# Mutations in a nanobody against a Sumerlaeota protein

The target is a polymerase nucleotidyl transferase domain-containing protein from unclassified Candidatus Sumerlaeota.

Target sequence: MTVRNRNIDISDEKIEAFCRKWKIRELSLFGSVLREDFGPESDVDFLVVFAPEANWSLLDVIGAEQELSALLGRPVDLVEKQVVKNSANWIRRRHILNTARTVYDG

Starting nanobody, numbered sequentially along the chain: DVQLVESGGGVVQPGGSLRLSCVASGYDFSDLKFGWYRQAPGKEREKVAHIGSHGSTYYADSAKGRFTISRDESKNTVYLQMNSLRPEDTAAYYCRAREPGDEESYWGQGTLVTVSS

A model of the two together, with the target as the first chain:
Amino acid sequence: MTVRNRNIDISDEKIEAFCRKWKIRELSLFGSVLREDFGPESDVDFLVVFAPEANWSLLDVIGAEQELSALLGRPVDLVEKQVVKNSANWIRRRHILNTARTVYDG
Amino acid sequence: DVQLVESGGGVVQPGGSLRLSCVASGYDFSDLKFGWYRQAPGKEREKVAHIGSHGSTYYADSAKGRFTISRDESKNTVYLQMNSLRPEDTAAYYCRAREPGDEESYWGQGTLVTVSS
């Protein structure tokens, strides 16, 4: 296991290849995947920062989600970090940003 | 709080179709991810389909190729289109909503689907 999270198992090589393909500068885990209540029915939530030159459409983001989901064997939600920073719910915003665990920093 | 109201269940013959609806209120619909679950008598509740906040879809093996989950942002509604229905699809179907990163869930009261000849 090369990702330091006992709830998911994916190699650093696969994460790096995925992030390079999708022009991702930063990829972090957040939510239940970091907690003890994570279970077999749980999705995996990621914060993502795309490189400035990435001009991904919604369909592109959906494609990236589906590709990473196939790699992990479970549903994936890619949430742009800026969307969380802009959230009106400051308690949730602060919690997510303070507890997220970076798994790729390009 | 998120409130979920399911509808569209009923009695159909094998091979038939139904469309379930789940209307969500009480929160920003675009931030939510949704799932459809079902529970047959004497069985554990199982996930049938999931749709992410961006619209990415995922299906249980039993549903692939026959069921389609979708979301309509303008109506705050999630659908489950069920085609080629079989008797083993008979169950109570439940809509579930969550915010990304939150395992606490909002559930509807369910809608009954009966497939019988």

All structures and outcomes are computed rather than measured, with each effect drawn from a comparison of predicted interfaces.

## K33->Y

The starting nanobody is the first baseline. K33->Y replaces a CDR1 lysine that forms salt bridges with target D43 and D45. Predicted affinity is far lower. The design cannot be placed reliably, probably because neutral tyrosine cannot balance these acidic residues.

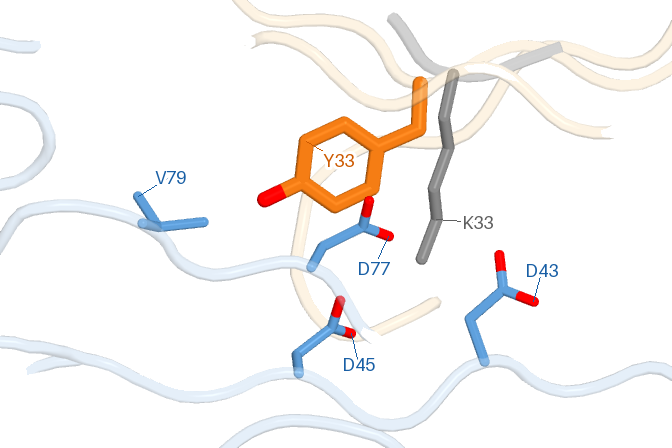
K33->Y near target D43 and D45, with the old side chain gray, the new one orange and target residues blue. These views use one predicted model apiece and draw its polar contacts as dashes; the text counts only contacts that most of the models share.

## H54->S

In CDR2, H54->S removes a ring that rests on target L58, V61 and E65 and hydrogen-bonds to E65. The design has lower predicted affinity. Its pose is uncertain, but serine is likely too short to cover this helix face.

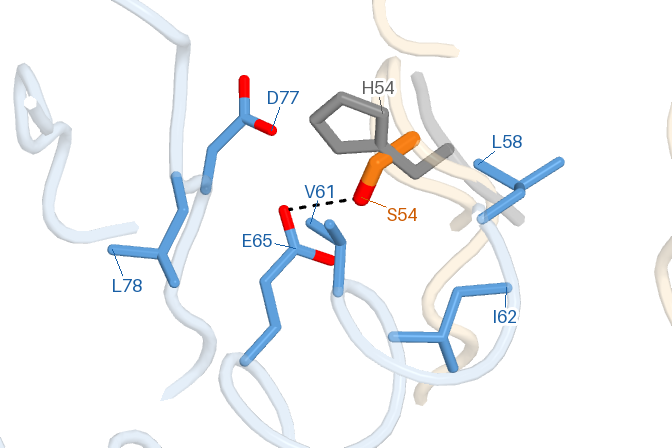
H54->S beside target L58, V61 and E65.

## G101->S

G101->S adds a side chain where the CDR3 backbone hydrogen-bonds to target D45. Predicted affinity is much lower, and no dependable pose emerges. The loop may need glycine's small size or unusual backbone angles to reach D45.

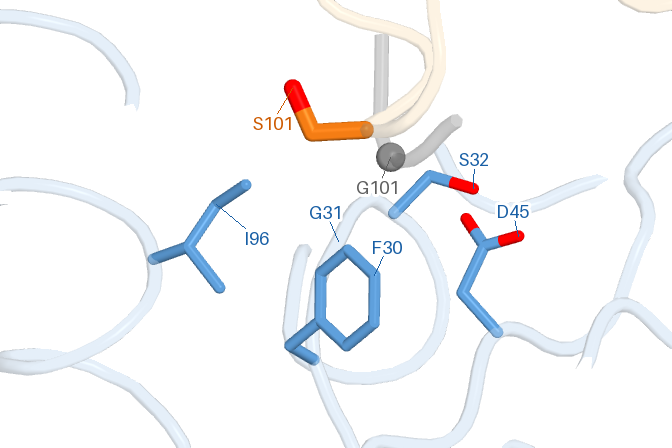
G101->S near target F30, S32 and D45.

## H50->R

H50->R alters a CDR2 residue lying against target P75. Predicted affinity is about the same, so the baseline stays. Arginine keeps that contact and hydrogen-bonds to the backbone of target E41, while binder K47 loses its bond to that backbone. Gains and losses plausibly cancel.

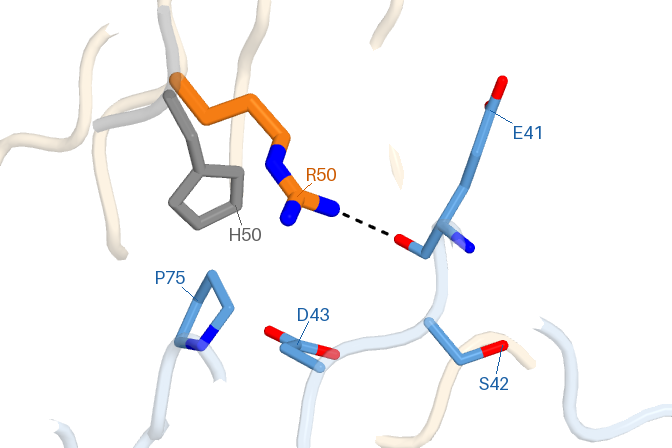
H50->R with target E41 and P75.

## S53->R

S53->R enlarges a CDR2 serine that only grazes target D77. The result is lower predicted affinity, with no trustworthy pose. Despite the nearby acid, a long, charged side chain may be hard to accommodate.

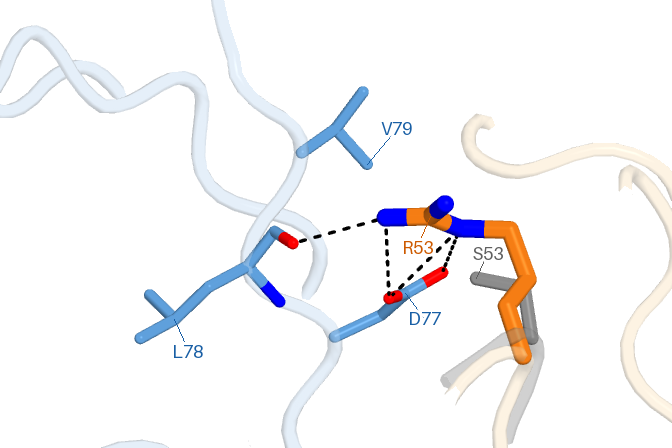
S53->R beside target D77, L78 and V79.

## S56->R and G101->E

S56->R replaces a CDR2 hydrogen-bond partner of target E65, and G101->E replaces the glycine bonded to target D45. Together they give far lower predicted affinity and an unresolved binding mode. Losing glycine could suffice, so the effect of S56->R is unknown.

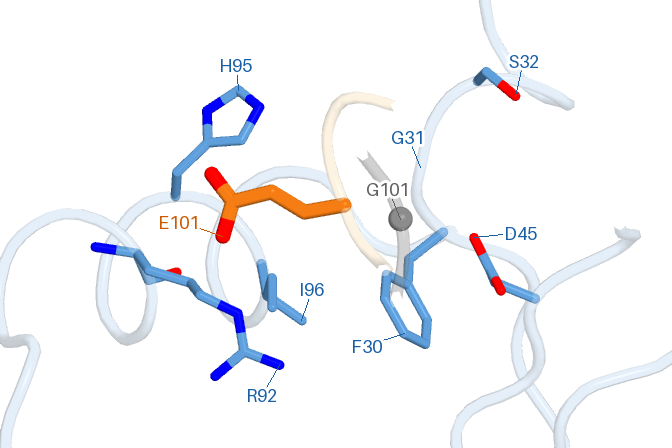
G101->E near target S32, D45 and R92.

## G101->L and D102->N

G101->L changes the same glycine, while D102->N neutralizes its neighbor, which lightly touches target R35. Predicted affinity is far lower. No new contacts can be trusted, though leucine may crowd the approach to target D45. The share due to D102->N cannot be separated.

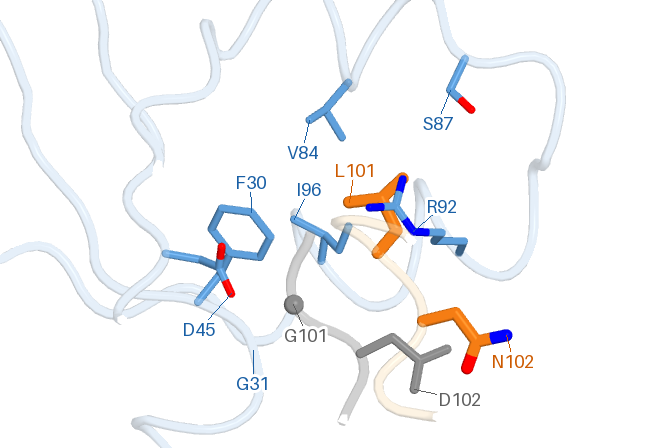
G101->L and D102->N laid onto the baseline pose, near target F30, D45 and R92.

## Y58->F

Y58->F removes the hydroxyl from a CDR2 ring that sits on target P75. Predicted affinity is higher, and this design becomes the baseline. F58 covers target G73, R74 and P75, and binder S56 gains contact with target Q66. The less polar ring probably settles more closely against this loop.

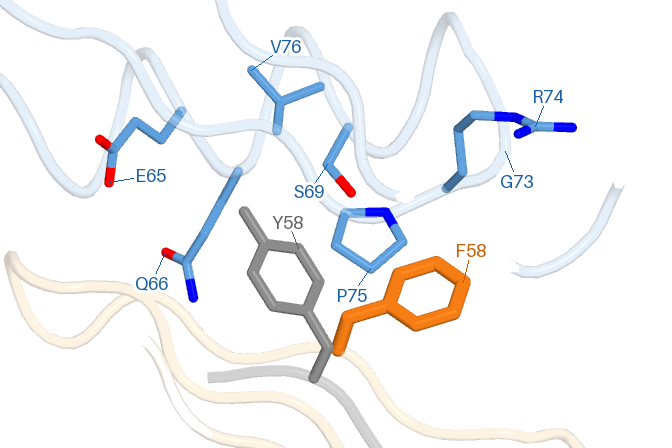
Y58->F against target G73, R74 and P75.

## S53->I

S53->I puts a branched hydrophobic residue in place of the serine skimming target D77. With higher predicted affinity, it joins Y58->F in the baseline. The I53 backbone hydrogen-bonds to D77, and the backbone of framework K47 gains a bond to target E41, although the S56 contact with target Q66 disappears. Isoleucine may steady the local backbone in a way that arginine does not.

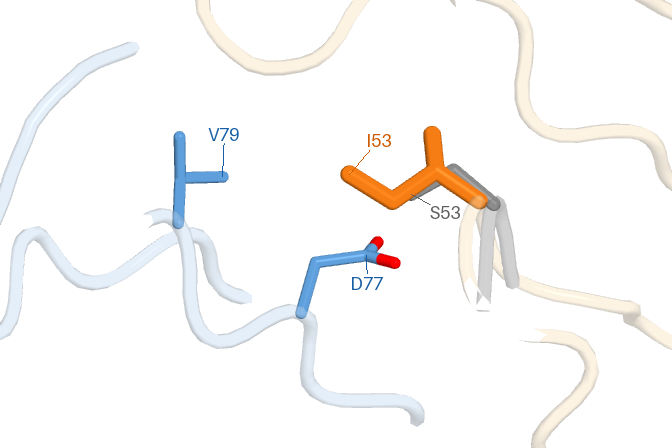
S53->I beside target D77 and V79.

## G101->S and D102->E

G101->S alters the glycine at target D45, and D102->E lengthens an aspartate that now forms a salt bridge with target R92. Predicted affinity is much lower, and the placement is unreliable. G101->S caused a large loss alone, making it the likelier cause.

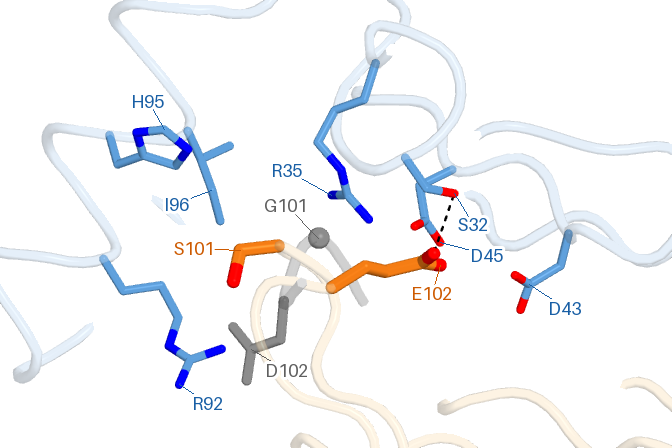
G101->S and D102->E near target R35, D45 and R92.

## E99->D and E103->L

In CDR3, E99->D shortens a salt-bridge partner of target R92, and E103->L replaces a residue resting on target R35. This pair has far lower predicted affinity. D99 touches R92 without the salt bridge, and L103 shifts to target R92 and H95. Binder P100 loses its backbone bond to R92, and binder R98 its salt bridge to target D45. The loop seems to rearrange at a cost that new bonds from D102 to target S32 do not repay, though neither mutation is isolated.

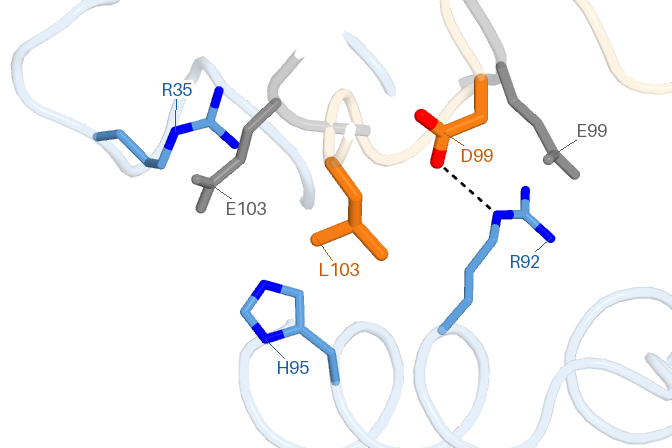
E99->D and E103->L with target R35, R92 and H95.

## E103->R

E103->R reverses the charge lying against target R35. Predicted affinity is essentially unchanged, and the mutation is not kept. R103 still contacts R35 despite their like charges, suggesting that charge matters little here.

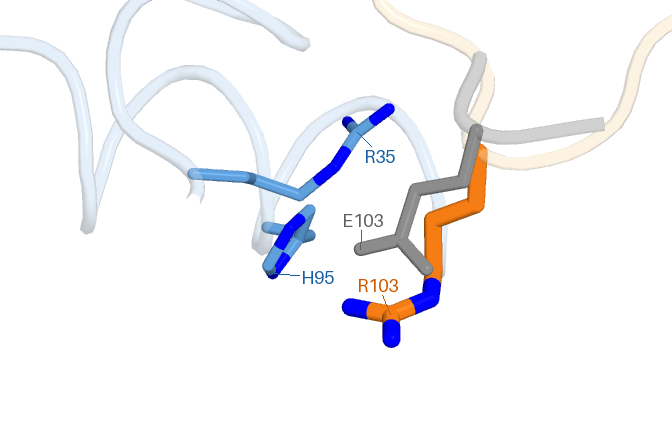
E103->R near target R35 and H95.

## E99->I and P100->V

E99->I removes a salt bridge to target R92. P100->V replaces a proline that touches target V79 and bonds to R92 through its backbone. Predicted affinity is similar, leaving the baseline in place. I99 hardly reaches R92, but V100 keeps the backbone bond, and binder R96 gains a salt bridge to target D43. These may make up for the missing glutamate.

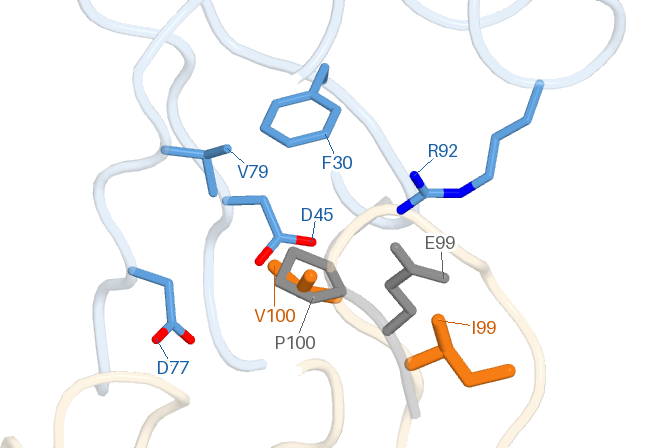
E99->I and P100->V near target F30, V79 and R92.

## D102->P

D102->P removes the other acid paired with target R92. Here predicted affinity is lower. Proline lies against R92 but cannot pair with its charge, and it may also restrict the loop.

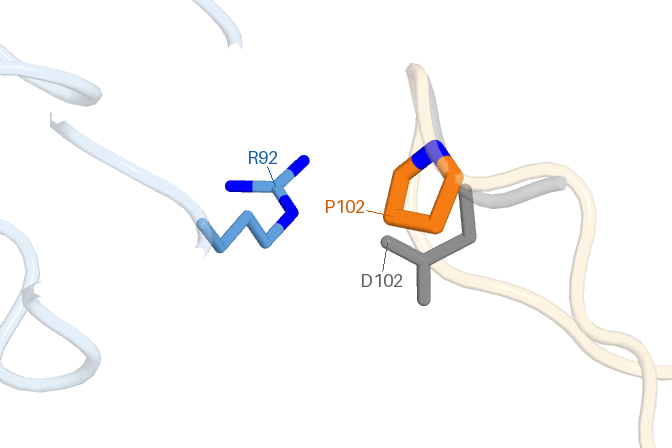
D102->P beside target R92.

## D31->K and E103->R

D31->K reverses a CDR1 charge with no consistent target contact, and E103->R reverses the one next to target R35. Predicted affinity is higher, and both enter the baseline. K31 makes no stable contact either, while R103 stays against R35. Since E103->R alone was neutral, the gain points to D31->K, by itself or in combination. The contacts do not explain it, though longer-range attraction to the target's acidic patch is possible.

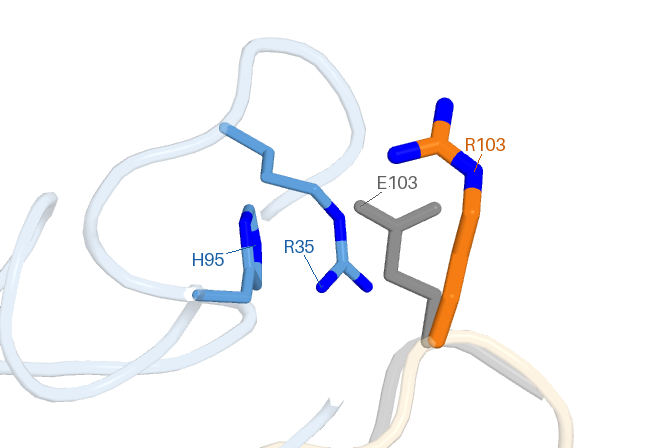
E103->R in the paired design, near target R35 and H95.

## F58->L

F58->L replaces the ring spanning target G73, R74 and P75. The design's predicted affinity is lower. Leucine retains R74 and P75 but loses G73, suggesting that this loop suits a broad, flat side chain.

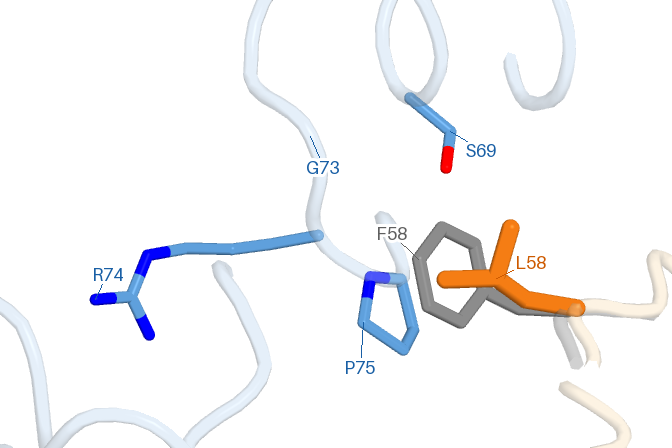
F58->L against target G73, R74 and P75.

## G101->R

G101->R puts a positive side chain where the backbone bonds to target D45. Predicted affinity is far lower, with no credible pose. Even a complementary charge fails to substitute, which supports a need for glycine's size or flexibility.

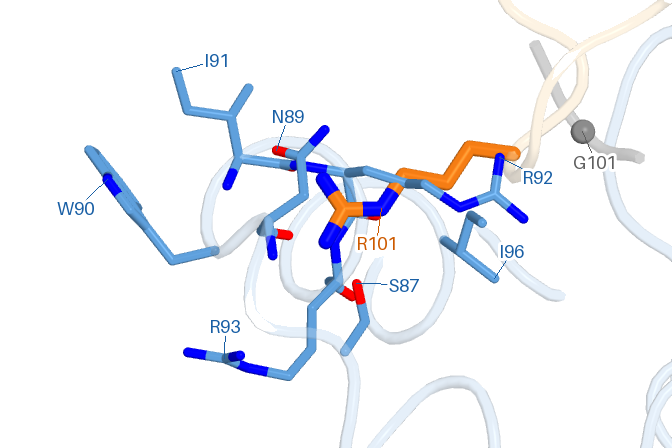
G101->R laid onto the baseline pose, near target W90, R92 and I96.

## The design with D31->K, S53->I, Y58->F and E103->R

The best design carries these four mutations. Its predicted affinity is far higher than that of the starting nanobody, and its interface is modelled with moderate confidence.

Final sequence: DVQLVESGGGVVQPGGSLRLSCVASGYDFSKLKFGWYRQAPGKEREKVAHIGIHGSTFYADSAKGRFTISRDESKNTVYLQMNSLRPEDTAAYYCRAREPGDRESYWGQGTLVTVSS

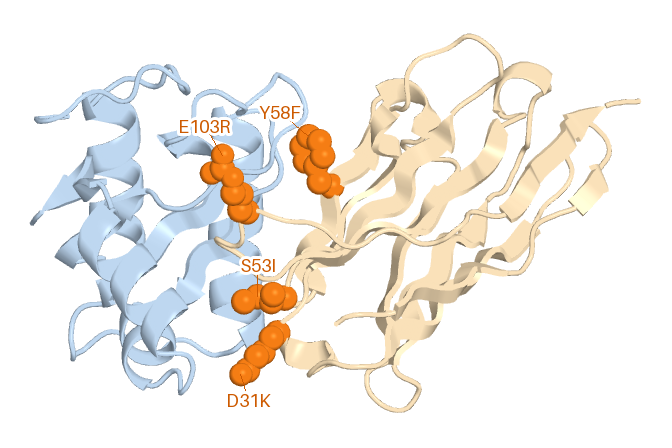
The whole final complex, with the target pale blue, the binder pale orange and side chains that differ from the start as orange spheres.

## What the target wants from a binder

The predictions favor positive side chains at the target's acidic patch, where binder K33 pairs with D43, D45 and D77, and binder R98 with D43 and D45. In CDR3 they favor glycine at 101, a backbone bond from position 100 to target R92, and aspartate at 102 to pair with that arginine.

In CDR2 they favor branched isoleucine at 53, histidine at 54 against the target helix bearing E65, and phenylalanine at 58 over target G73 to P75. Lysine at 31 is favored at least alongside R103, while H50->R and the pair E99->I and P100->V are tolerated.

The predictions argue most strongly against replacing G101, putting tyrosine at 33, or combining E99->D with E103->L. They also disfavor arginine at 53, serine at 54, leucine at 58 and proline at 102.